The target is a bacterial NUDIX domain-containing protein.

Target sequence: MVPLARAPLIPTAVAEGFVFHHSKPDHLMMTLSLVKDAYIPHYASHYIGAGGVVIDEQERLLVVSERYRRDNSWPHWKLPGGALHQGESLVEAAIREVREETGVATRFCHLAAFRHWHGYRYGKSDIYMVCRLAPLSTDIRKEDREIDRCEWMPLRTYLETEQVHEFNKSIVRAALADDHLVPGSLPTMSLPGKHEFFCHPAFEQARSAESN

Starting antibody Fv, with its heavy chain (HC) and light chain (LC) each numbered sequentially: VH: EVQLQESGPSLVKPSQTLSLTCSVTGDSITDYSWSWIRKFPGNKLEYMGYILFTGRTSYHPSLKSRISITRDTSKNQYYLQLNSVTTEDTATYYCASGTGEVWGAGTTVTVSS VL: DIVLTQSPATLSVTPGDSVSLSCRASQSVRNYLHWYQQKSHESPRLLIKYATQLNSGIPSRFSGSGSGTDFTLSINSVETEDFGMYFCQQIYNSPETFGGGTKLEIK

Backbone model:
Amino acid sequence: MVPLARAPLIPTAVAEGFVFHHSKPDHLMMTLSLVKDAYIPHYASHYIGAGGVVIDEQERLLVVSERYRRDNSWPHWKLPGGALHQGESLVEAAIREVREETGVATRFCHLAAFRHWHGYRYGKSDIYMVCRLAPLSTDIRKEDREIDRCEWMPLRTYLETEQVHEFNKSIVRAALADDHLVPGSLPTMSLPGKHEFFCHPAFEQARSAESN
Amino acid sequence: EVQLQESGPSLVKPSQTLSLTCSVTGDSITDYSWSWIRKFPGNKLEYMGYILFTGRTSYHPSLKSRISITRDTSKNQYYLQLNSVTTEDTATYYCASGTGEVWGAGTTVTVSS
Amino acid sequence: DIVLTQSPATLSVTPGDSVSLSCRASQSVRNYLHWYQQKSHESPRLLIKYATQLNSGIPSRFSGSGSGTDFTLSINSVETEDFGMYFCQQIYNSPETFGGGTKLEIK
């Protein structure tokens, strides 16, 4: 590891056969294989994101329009969401992102779908987790720096409007399907706060019946 | 090109169940929402409810205890069932696409002894 | 329930006149309001969606304006085929509701 204060050593390390691995604000990680063809683990290859599907008692979907969009032609309504932080559970991230962007408090219901995408930033891949959430409040207080508009949109309007990309409509359609994954337990895994497990409801129901 | 047509009885006795069918041609009912609306004597319109492609329904609260909207995707039909009818349920019943762009011709149902 | 109050109840005009029909909501429906025309013995016909968007196939003499609680349907130079009933509908709040209608009739 080359600390930022030691940056002048980088050319010497390259001359000695070190290669770049990854960087952080305060250092550069460079590696040298001391054994021919030795495996050195790659740095992380994926981002994980979470989107929240929040439907109120009025059959309205919580939606946002970003202030800074790649395509400026007209508003593109989408689900609130964002990237997971290091060490953050999926449940925590989904609830936090919805709260941060919209001011709406929610509870987690289930994992409805995910999308695996190989064209993400920095040459990375992305997994977008589609989480069904229930609103605990309905008052909106949008995050003004990144969010242009936030509203409760009638669900059938969202599914039919030209102001929503077909990908985003498909995500909501998937979240309305009956099949989904619920939080579950692995009986042989006793690591509180270290993992999450999501499984078919039939598996979780069968396990719950055995515990009774 | 999309066409909707209501069918069912024109006369129903009080306390019985009103059952109507909406037949859809020119598109599949596995997309969007599909609605029932009624028009009372005196030109008052009431939105009764809808069904989504997943079978998820939304009903007018005053009807919630006695209304059911269902579908049969193999026949491309959706249905209205209204239980325990009274003379106040006398109306012209329409089926419509979720956006309201296409309506059926309507069917007049009289609730009378 | 959101009450939609349409005014006037009846509007008598001569073909060629320009008219405006009012729909007032008891609380904000943002832009989630539609306008329909219904002629005698016909089904409702969607004219304007989301307050301002002209539906496909509707003549450009029809236009909609407003947001929140106050909405207007305008007809520039009424034609003989325009006579009939006009309804507004809100789709923002459950239950979805219609206005009581405005009858446009020949003077």
């Amino acid at each position: 590891m080359v600390p930022l204060a030691r940056a002048p050593l980088i050319p010497t390390a390259v001359a000695e056969g070190f290669v770049f691995h990854h960087s952080k604000p305060d250092h550069l990680m460079m590696t040298l294989s001391l054994v021919k063809d030795a495996y050195i683990p790659h740095y992380a290859s994926h981002y994980i994101g979470a989107g929240g599907v929040v439907i109120d008692e009025q059959e309205r979907l919580l939606v946002v329009s970003e202030r800074y969009r790649r395509d400026n032609s007209w508003p593109h309504w989408k689900l609130p969401g964002g990237a997971l932080h290091q060490g953050e559970s999926l449940v925590e991230a989904a609830i936090r992102e919805v709260r941060e962007e919209t001011g709406v408090a929610t509870r987690f219901c289930h994992l409805a779908a995910f999308r695996h995408w190989h064209g993400y930033r920095y040459g990375k891949s992305d997994i977008y987790m589609v989480c069904r959430l229930a609103p605990l409040s309905t008052d909106i207080r949008k995050e003004d720096r990144e969010i242009d508009r936030c509203e409760w949109m009638p669900l059938r309007t969202y599914l039919e409007t030209e102001q929503v990309h077909e990908f985003n409509k498909s995500i909501v359609r998937a979240a309305l399907a009956d099949d989904h994954l619920v939080p579950g337990s692995l009986p042989t895994m006793s690591l509180p706060g270290k993992h999450e497990f999501f499984c078919h409801p039939a598996f979780e129901q069968a396990r719950s019946a055995e515990s009774n | 090109e999309v066409q909707l047509q209501e069918s069912g009885p024109s006369l129903v006795k009080p306390s019985q169940t009103l059952s109507l069918t909406c037949s859809v041609t020119g598109d599949s009912i596995t997309d969007y929402s599909w609605s029932w609306i009624r028009k009372f004597p005196g030109n008052k319109l009431e939105y009764m409810g809808y069904i989504l492609f997943t079978g998820r329904t939304s009903y007018h609260p005053s009807l919630k205890s006695r209304i059911s909207i269902t579908r049969d995707t193999s026949k491309n039909q959706y249905y209205l069932q209204l239980n325990s009818v009274t003379t106040e349920d006398t109306a012209t019943y329409y089926c419509a696409s979720g956006t309201g762009e296409v309506w059926g011709a309507g069917t007049t149902v009289t609730v009378s002894s | 329930d959101i009450v939609l109050t349409q005014s006037p109840a009846t509007l008598s005009v001569t073909p060629g006149d320009s008219v405006s029909l009012s729909c007032r909501a008891s609380q904000s429906v943002r832009n989630y309001l539609h306008w329909y025309q219904q002629k005698s013995h016909e089904s409702p016909r969607l004219l304007i969606k989301y307050a301002t968007q002209l539906n496909s196939g509707i003549p450009s003499r029809f236009s909609g304006s407003g947001s929140g609680t106050d909405f207007t349907l305008s007809i520039n130079s009424v034609e003989t085929e325009d006579f009939g009933m006009y309804f507004c509908q809100q789709i923002y709040n459950s239950p979805e509701t219609f206005g009581g209608g405005t009858k446009l009739e020949i003077k």

All the structures and binding outcomes described here come from computation, and none has been measured.

The first candidate combines HC L52D with LC Q89E and is predicted to bind worse than the start. HC Leu52, in CDR-H2, rests against target Leu155, whereas the aspartate finds no lasting partner. LC position 89 makes no consistent contact as either glutamine or glutamate. LC Tyr92 gains a contact with target Pro154, but HC Ser35 and the HC Gly98 backbone lose their hydrogen bonds to target Arg156, and HC Arg56 loses its salt bridge to target Glu59. A carboxylate is a poor neighbour for a leucine, though either swap could contribute to these wider losses.

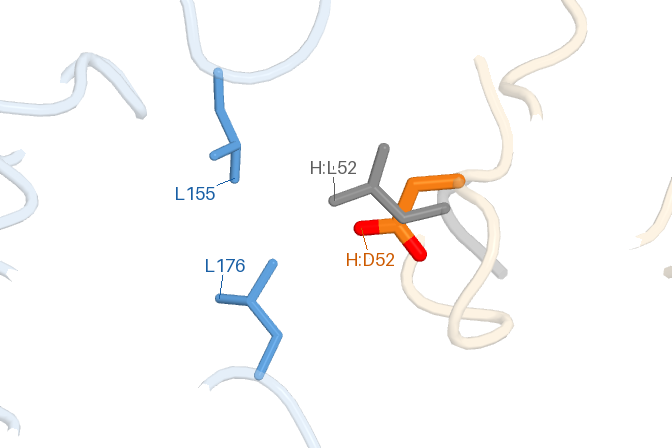
HC L52D beside target Leu155 and Leu176, with the old side chain in gray, the new one in orange and the target's residues in blue. Here and below, any dashes link polar atoms that lie close in one sampled model; a bond that most other predictions lack is treated as absent in the text.

Pairing HC Y50M with LC Y92W ranks far lower, and the model cannot place the antibody with confidence. In the start, HC Tyr50 lies against target Arg156, while LC Tyr92 leans on target Arg60 and hydrogen-bonds to it through the backbone. Aromatic rings make good partners for the flat guanidinium group of arginine. Methionine gives up such a ring and tryptophan demands more room, but the pair does not tell us which matters.

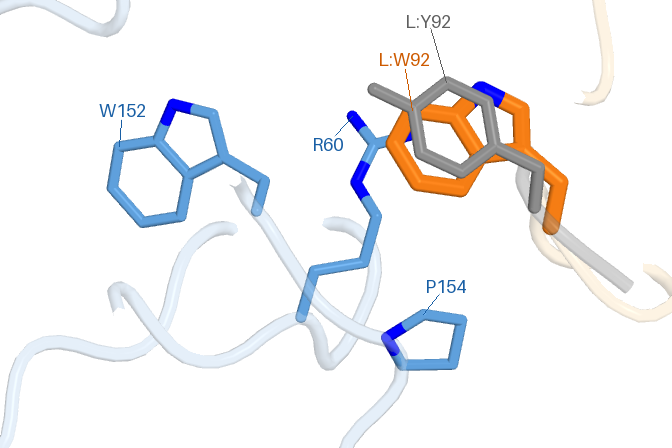
LC Y92W with target Arg60, Trp152 and Pro154.

With HC Y32G and HC L52G, the antibody is much less likely to bind, by the model. HC Tyr32 only grazes target Glu160, so the more obvious loss is the hydrophobic contact between HC Leu52 and target Leu155. Glycines in both CDR-H1 and CDR-H2 may also loosen the loops, although no reliable complex emerges in which to check.

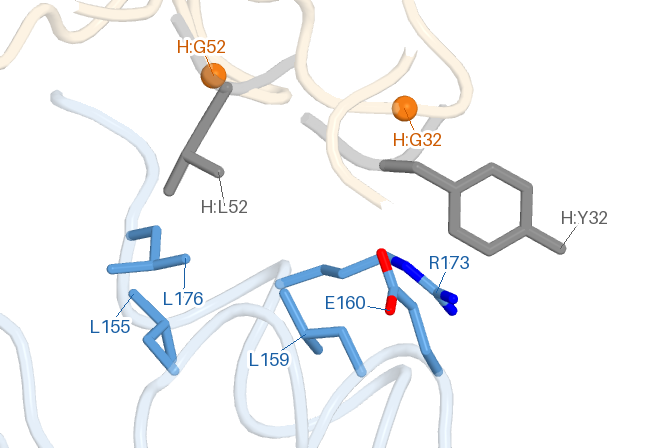
HC L52G and HC Y32G near target Leu155, Leu159, Glu160, Arg173 and Leu176.

Next come HC S35D and HC G98D, which together are predicted to bind far worse. Both original residues hydrogen-bond to target Arg156, the glycine through its backbone in CDR-H3. Acids beside an arginine look attractive, but LC Glu96 already supplies a salt bridge there. The docking becomes uncertain, perhaps because the added carboxylates crowd the site and repel one another.

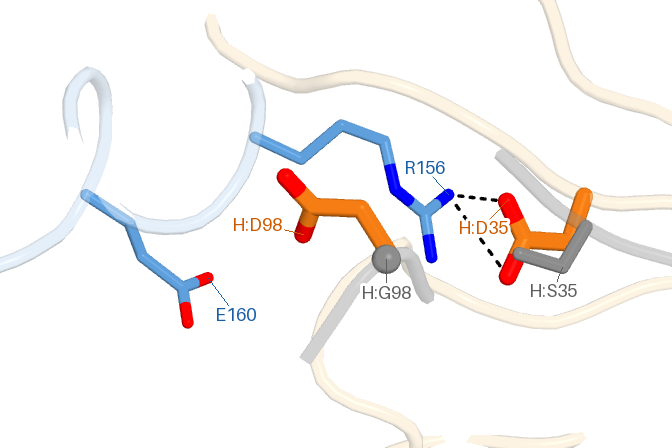
HC G98D and HC S35D with target Arg156 and Glu160.

The combination of HC S33Q and HC G98P also ranks far below the start, with no trustworthy placement. HC Ser33 sits against target Arg156, where glutamine would need more space. Proline restricts the backbone at HC position 98, the very part of that residue that bonds to the arginine. Either swap could plausibly distort the site.

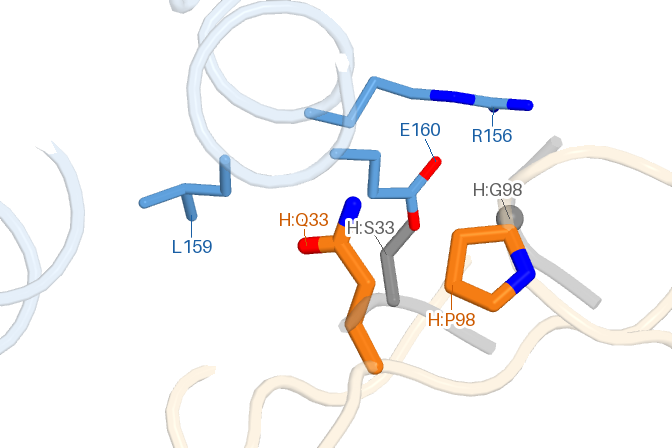
HC S33Q and HC G98P alongside target Arg156, Leu159 and Glu160.

A candidate carrying HC S33A and HC R56I is predicted to bind worse. The alanine keeps the serine's contact with target Arg156, and HC Thr99 picks up a hydrogen bond to target Glu160. The isoleucine, however, has no stable partner, so the salt bridge from HC Arg56 to target Glu59 disappears. That arginine sits close to the like charge of target Arg132, yet removing it brings no net benefit here. The lost bridge is the likelier cause, though it is not tested alone.

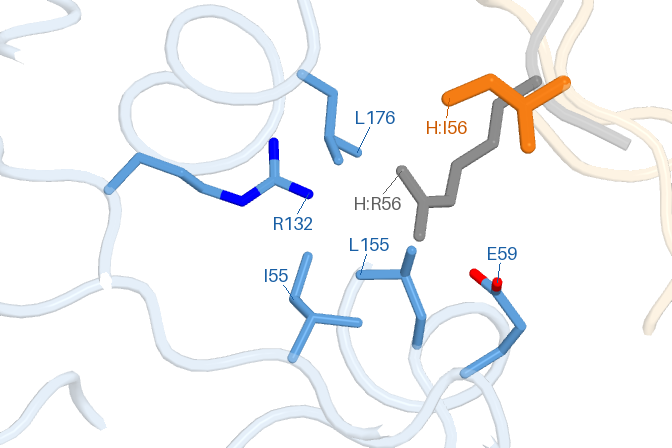
HC R56I among target Ile55, Glu59, Arg132, Leu155 and Leu176.

LC N31Q, in CDR-L1, ranks about level with the start. The asparagine makes no persistent contact, and the longer glutamine just brushes target Arg149 and Glu151, while LC Tyr92 gains a contact with target Pro154. These additions seem too marginal to matter, and the start remains the running best.

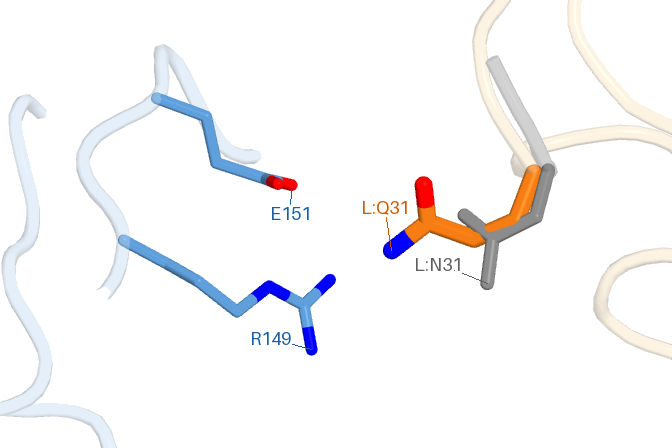
LC N31Q near target Arg149 and Glu151.

One position along, LC Y32L makes the antibody far less likely to bind, by the model. LC Tyr32 spreads its ring over target Glu151, Met153 and Pro154 and also hydrogen-bonds to the glutamate. Leucine is hydrophobic but has neither the flat face nor the hydroxyl, and no dependable complex is predicted. Since this swap comes alone, it marks the tyrosine as important.

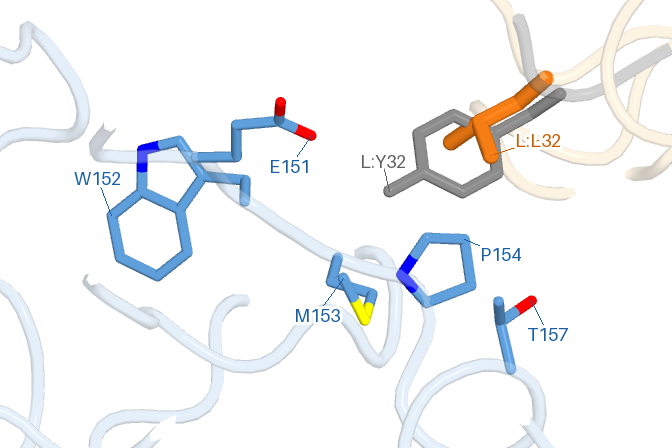
LC Y32L with target Glu151, Trp152, Met153, Pro154 and Thr157.

LC Y32F together with LC E96D ranks lower than the start. Phenylalanine still covers target Met153 and Pro154 and reaches Thr157, but it no longer engages Glu151, and LC Arg30 stops nestling against that glutamate too. The shorter LC Asp96 preserves the salt bridge to target Arg156, although HC Ser35 and Gly98 lose their hydrogen bonds to it. Compared with leucine, the ring appears enough to keep the complex in place. The remaining deficit could come from the missing hydroxyl, the shorter acid or both.

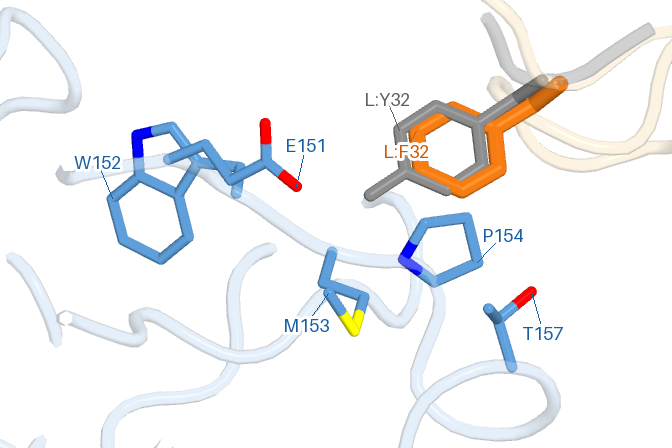
LC Y32F beside target Glu151, Met153, Pro154 and Thr157.

In CDR-L2, LC Y50N is predicted to bind about as well as the start. The tyrosine lies against target Thr157 and hydrogen-bonds to it, whereas asparagine hardly reaches it. LC Ser94 also loses its close fit against target Gln58. The contact with the threonine therefore seems to contribute little.

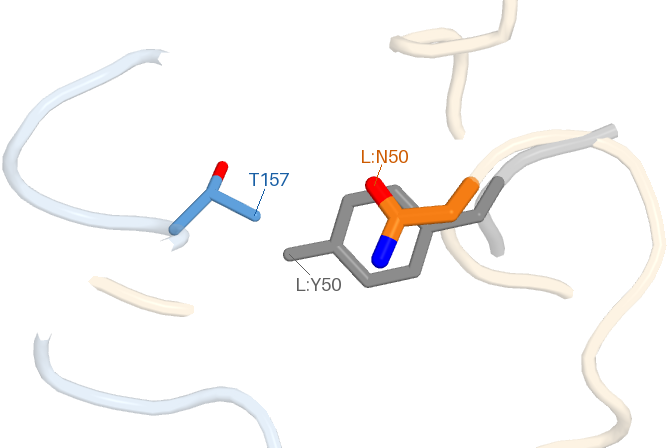
LC Y50N next to target Thr157.

HC L52A on its own ranks far lower, and the antibody's position becomes uncertain. Alanine is presumably too short to reach target Leu155 as the leucine does. This isolates a sensitivity that the earlier pairs only suggested. The candidate with aspartate, which is closer to leucine in size, suffers less than those with alanine or glycine, so filling the space may matter along with hydrophobicity.

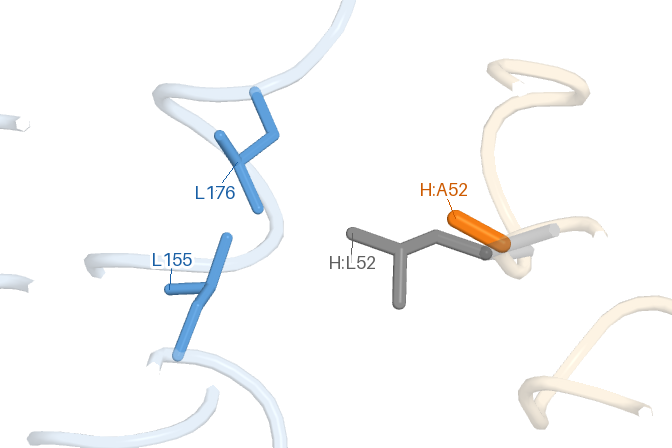
HC L52A with target Leu155 and Leu176.

LC Y32R is predicted to bind much worse, again without a credible docking. Arginine might in principle pair with target Glu151, but LC Arg30 already does so. A flexible, charged chain is probably a poor substitute for the ring over target Met153 and Pro154, consistent with only the aromatic residues tried here preserving the complex.

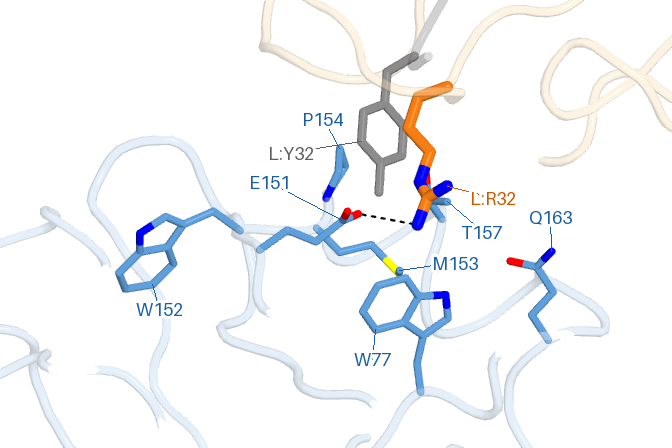
LC Y32R with nearby target residues, including Glu151, Met153, Pro154 and Thr157.

With LC Y50W, the ranking is essentially unchanged. Tryptophan keeps the contact with target Thr157 and extends to Thr161, but lacks the tyrosine's hydrogen bond. LC Arg30 and Ser94 also fit less closely against target Glu151 and Gln58, respectively. With both a smaller and a larger residue tolerated, this position looks permissive.

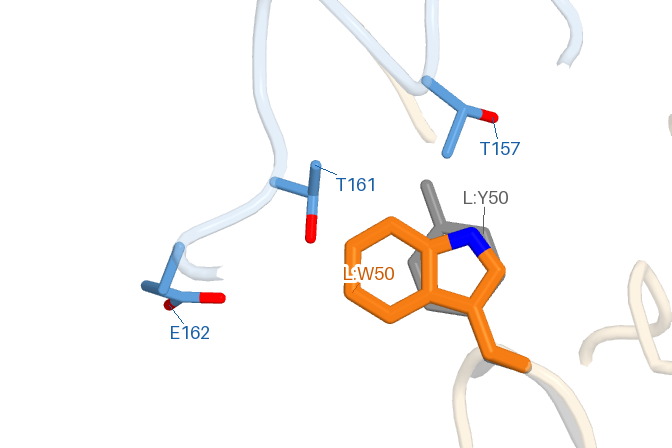
LC Y50W near target Thr157, Thr161 and Glu162.

LC S94L, in CDR-L3, is predicted to bind better and becomes the running best. The serine touches target Gln58 and hydrogen-bonds to it through the backbone. Leucine retains both interactions and also lies against target Glu59. A backbone bond can survive a change of side chain, and the gain probably comes from covering more surface, since even glutamine and glutamate have nonpolar stems for a leucine to rest on.

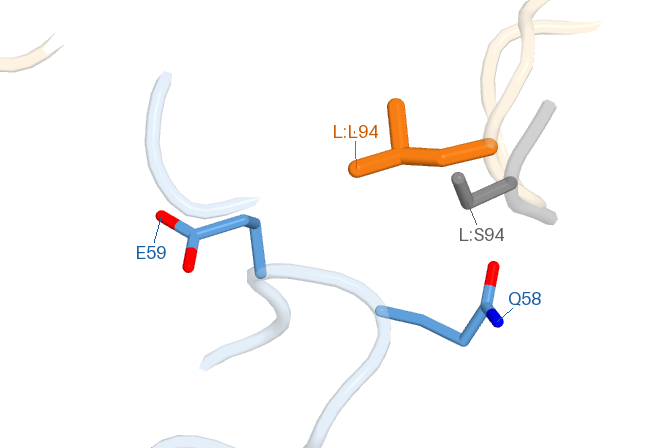
LC S94L with target Gln58 and Glu59.

On that background, HC F53L with HC G98E ranks about the same as the running best and is not kept. HC Phe53 contacts target Leu159 and Arg173, of which leucine retains only the arginine, now also touched by HC Thr54. HC Glu98 replaces the glycine's backbone bond to target Arg156 with a salt bridge and side-chain contact. Around that arginine, LC Ile91 gains a backbone hydrogen bond and LC Glu96 fits more closely, while HC Ser33 loses its contact and HC Tyr47 its hydrogen bond. The site can evidently take another acid, but the gains and losses seem to cancel.

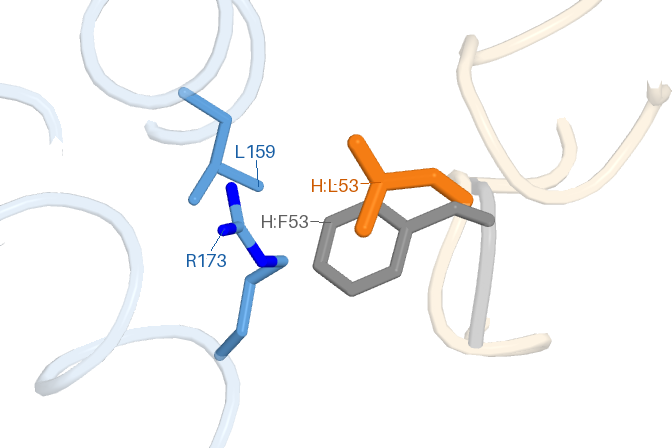
HC F53L beside target Leu159 and Arg173.

Adding HC Y32R and HC F53D to the LC Leu94 design makes it more likely to bind, by the model, and both swaps carry forward. HC Tyr32 rests against target Glu160 in that design, and the arginine only skims it. HC Asp53 gives up the phenylalanine's contact with target Leu159 but stays against Arg173 and forms a salt bridge with it. The rest of CDR-H2 settles in as well, with HC Leu52 gaining contact with target Leu155, HC Thr54 with Arg173 and HC Arg56 with Leu176. The new bridge is an appealing explanation, but neither swap is tested alone.

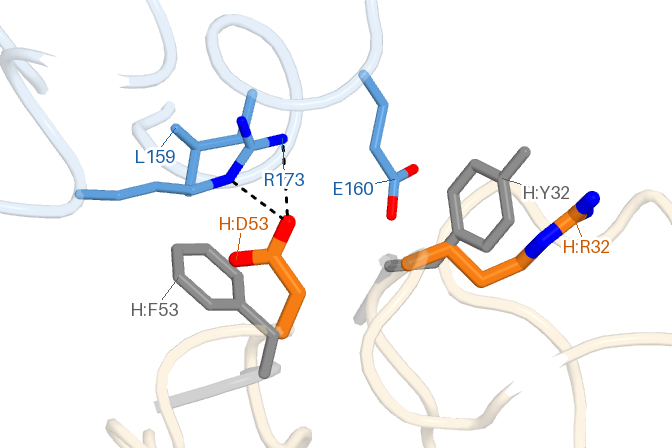
HC F53D and HC Y32R with target Leu159, Glu160 and Arg173.

HC W34H leaves predicted binding about where it is, and the running best stands. Neither tryptophan nor histidine makes a sustained contact with the target, which fits a side chain lying away from the interface.

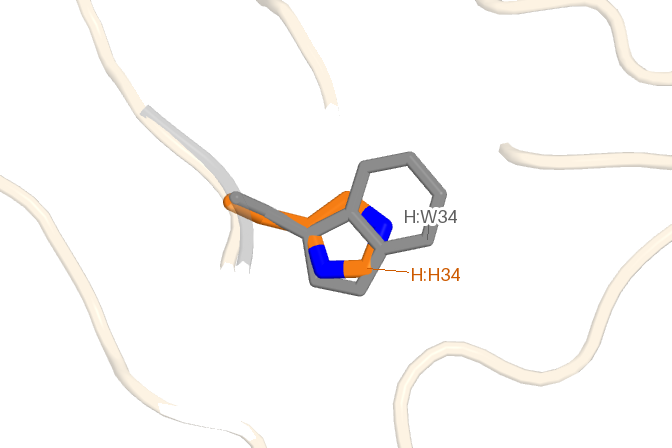
HC W34H, with no target residue close enough to be drawn.

The best design overall carries LC S94L, HC Y32R and HC F53D. It ranks far above the start, and its interface is modelled with confidence.

Final sequence: VH: EVQLQESGPSLVKPSQTLSLTCSVTGDSITDRSWSWIRKFPGNKLEYMGYILDTGRTSYHPSLKSRISITRDTSKNQYYLQLNSVTTEDTATYYCASGTGEVWGAGTTVTVSS VL: DIVLTQSPATLSVTPGDSVSLSCRASQSVRNYLHWYQQKSHESPRLLIKYATQLNSGIPSRFSGSGSGTDFTLSINSVETEDFGMYFCQQIYNLPETFGGGTKLEIK

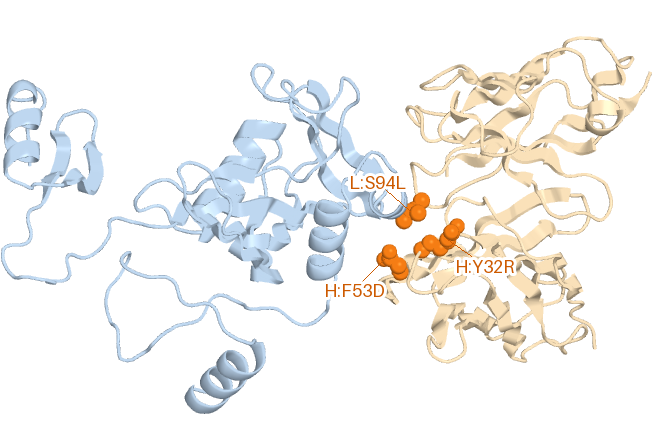
The whole final complex, with the target in pale blue, the binder in pale orange and the side chains that differ from the start as orange spheres.

The predictions favor a binder that surrounds target Arg156 with an acid at LC 96, tyrosines at HC 47 and 50, a small residue at HC 33 and the backbone of HC Gly98. They also favor an aromatic ring at LC 32, preferably tyrosine, over target Glu151, Met153 and Pro154, and a full-sized hydrophobic residue at HC 52 against target Leu155. Around this core, the best model pairs LC Arg30 with target Glu151, HC Arg56 with Glu59 and HC Asp53 with Arg173, the aspartate arriving together with HC Arg32. In CDR-L3 it keeps Tyr92 against target Arg60 and lays Leu94 across target Gln58 and Glu59.

LC 31, LC 50 and HC 34 tolerate the swaps tried without predicted gain. The changes to avoid, by the model, are shrinking HC Leu52, removing the ring at LC 32, and crowding the Arg156 site with paired aspartates or with glutamine and proline together.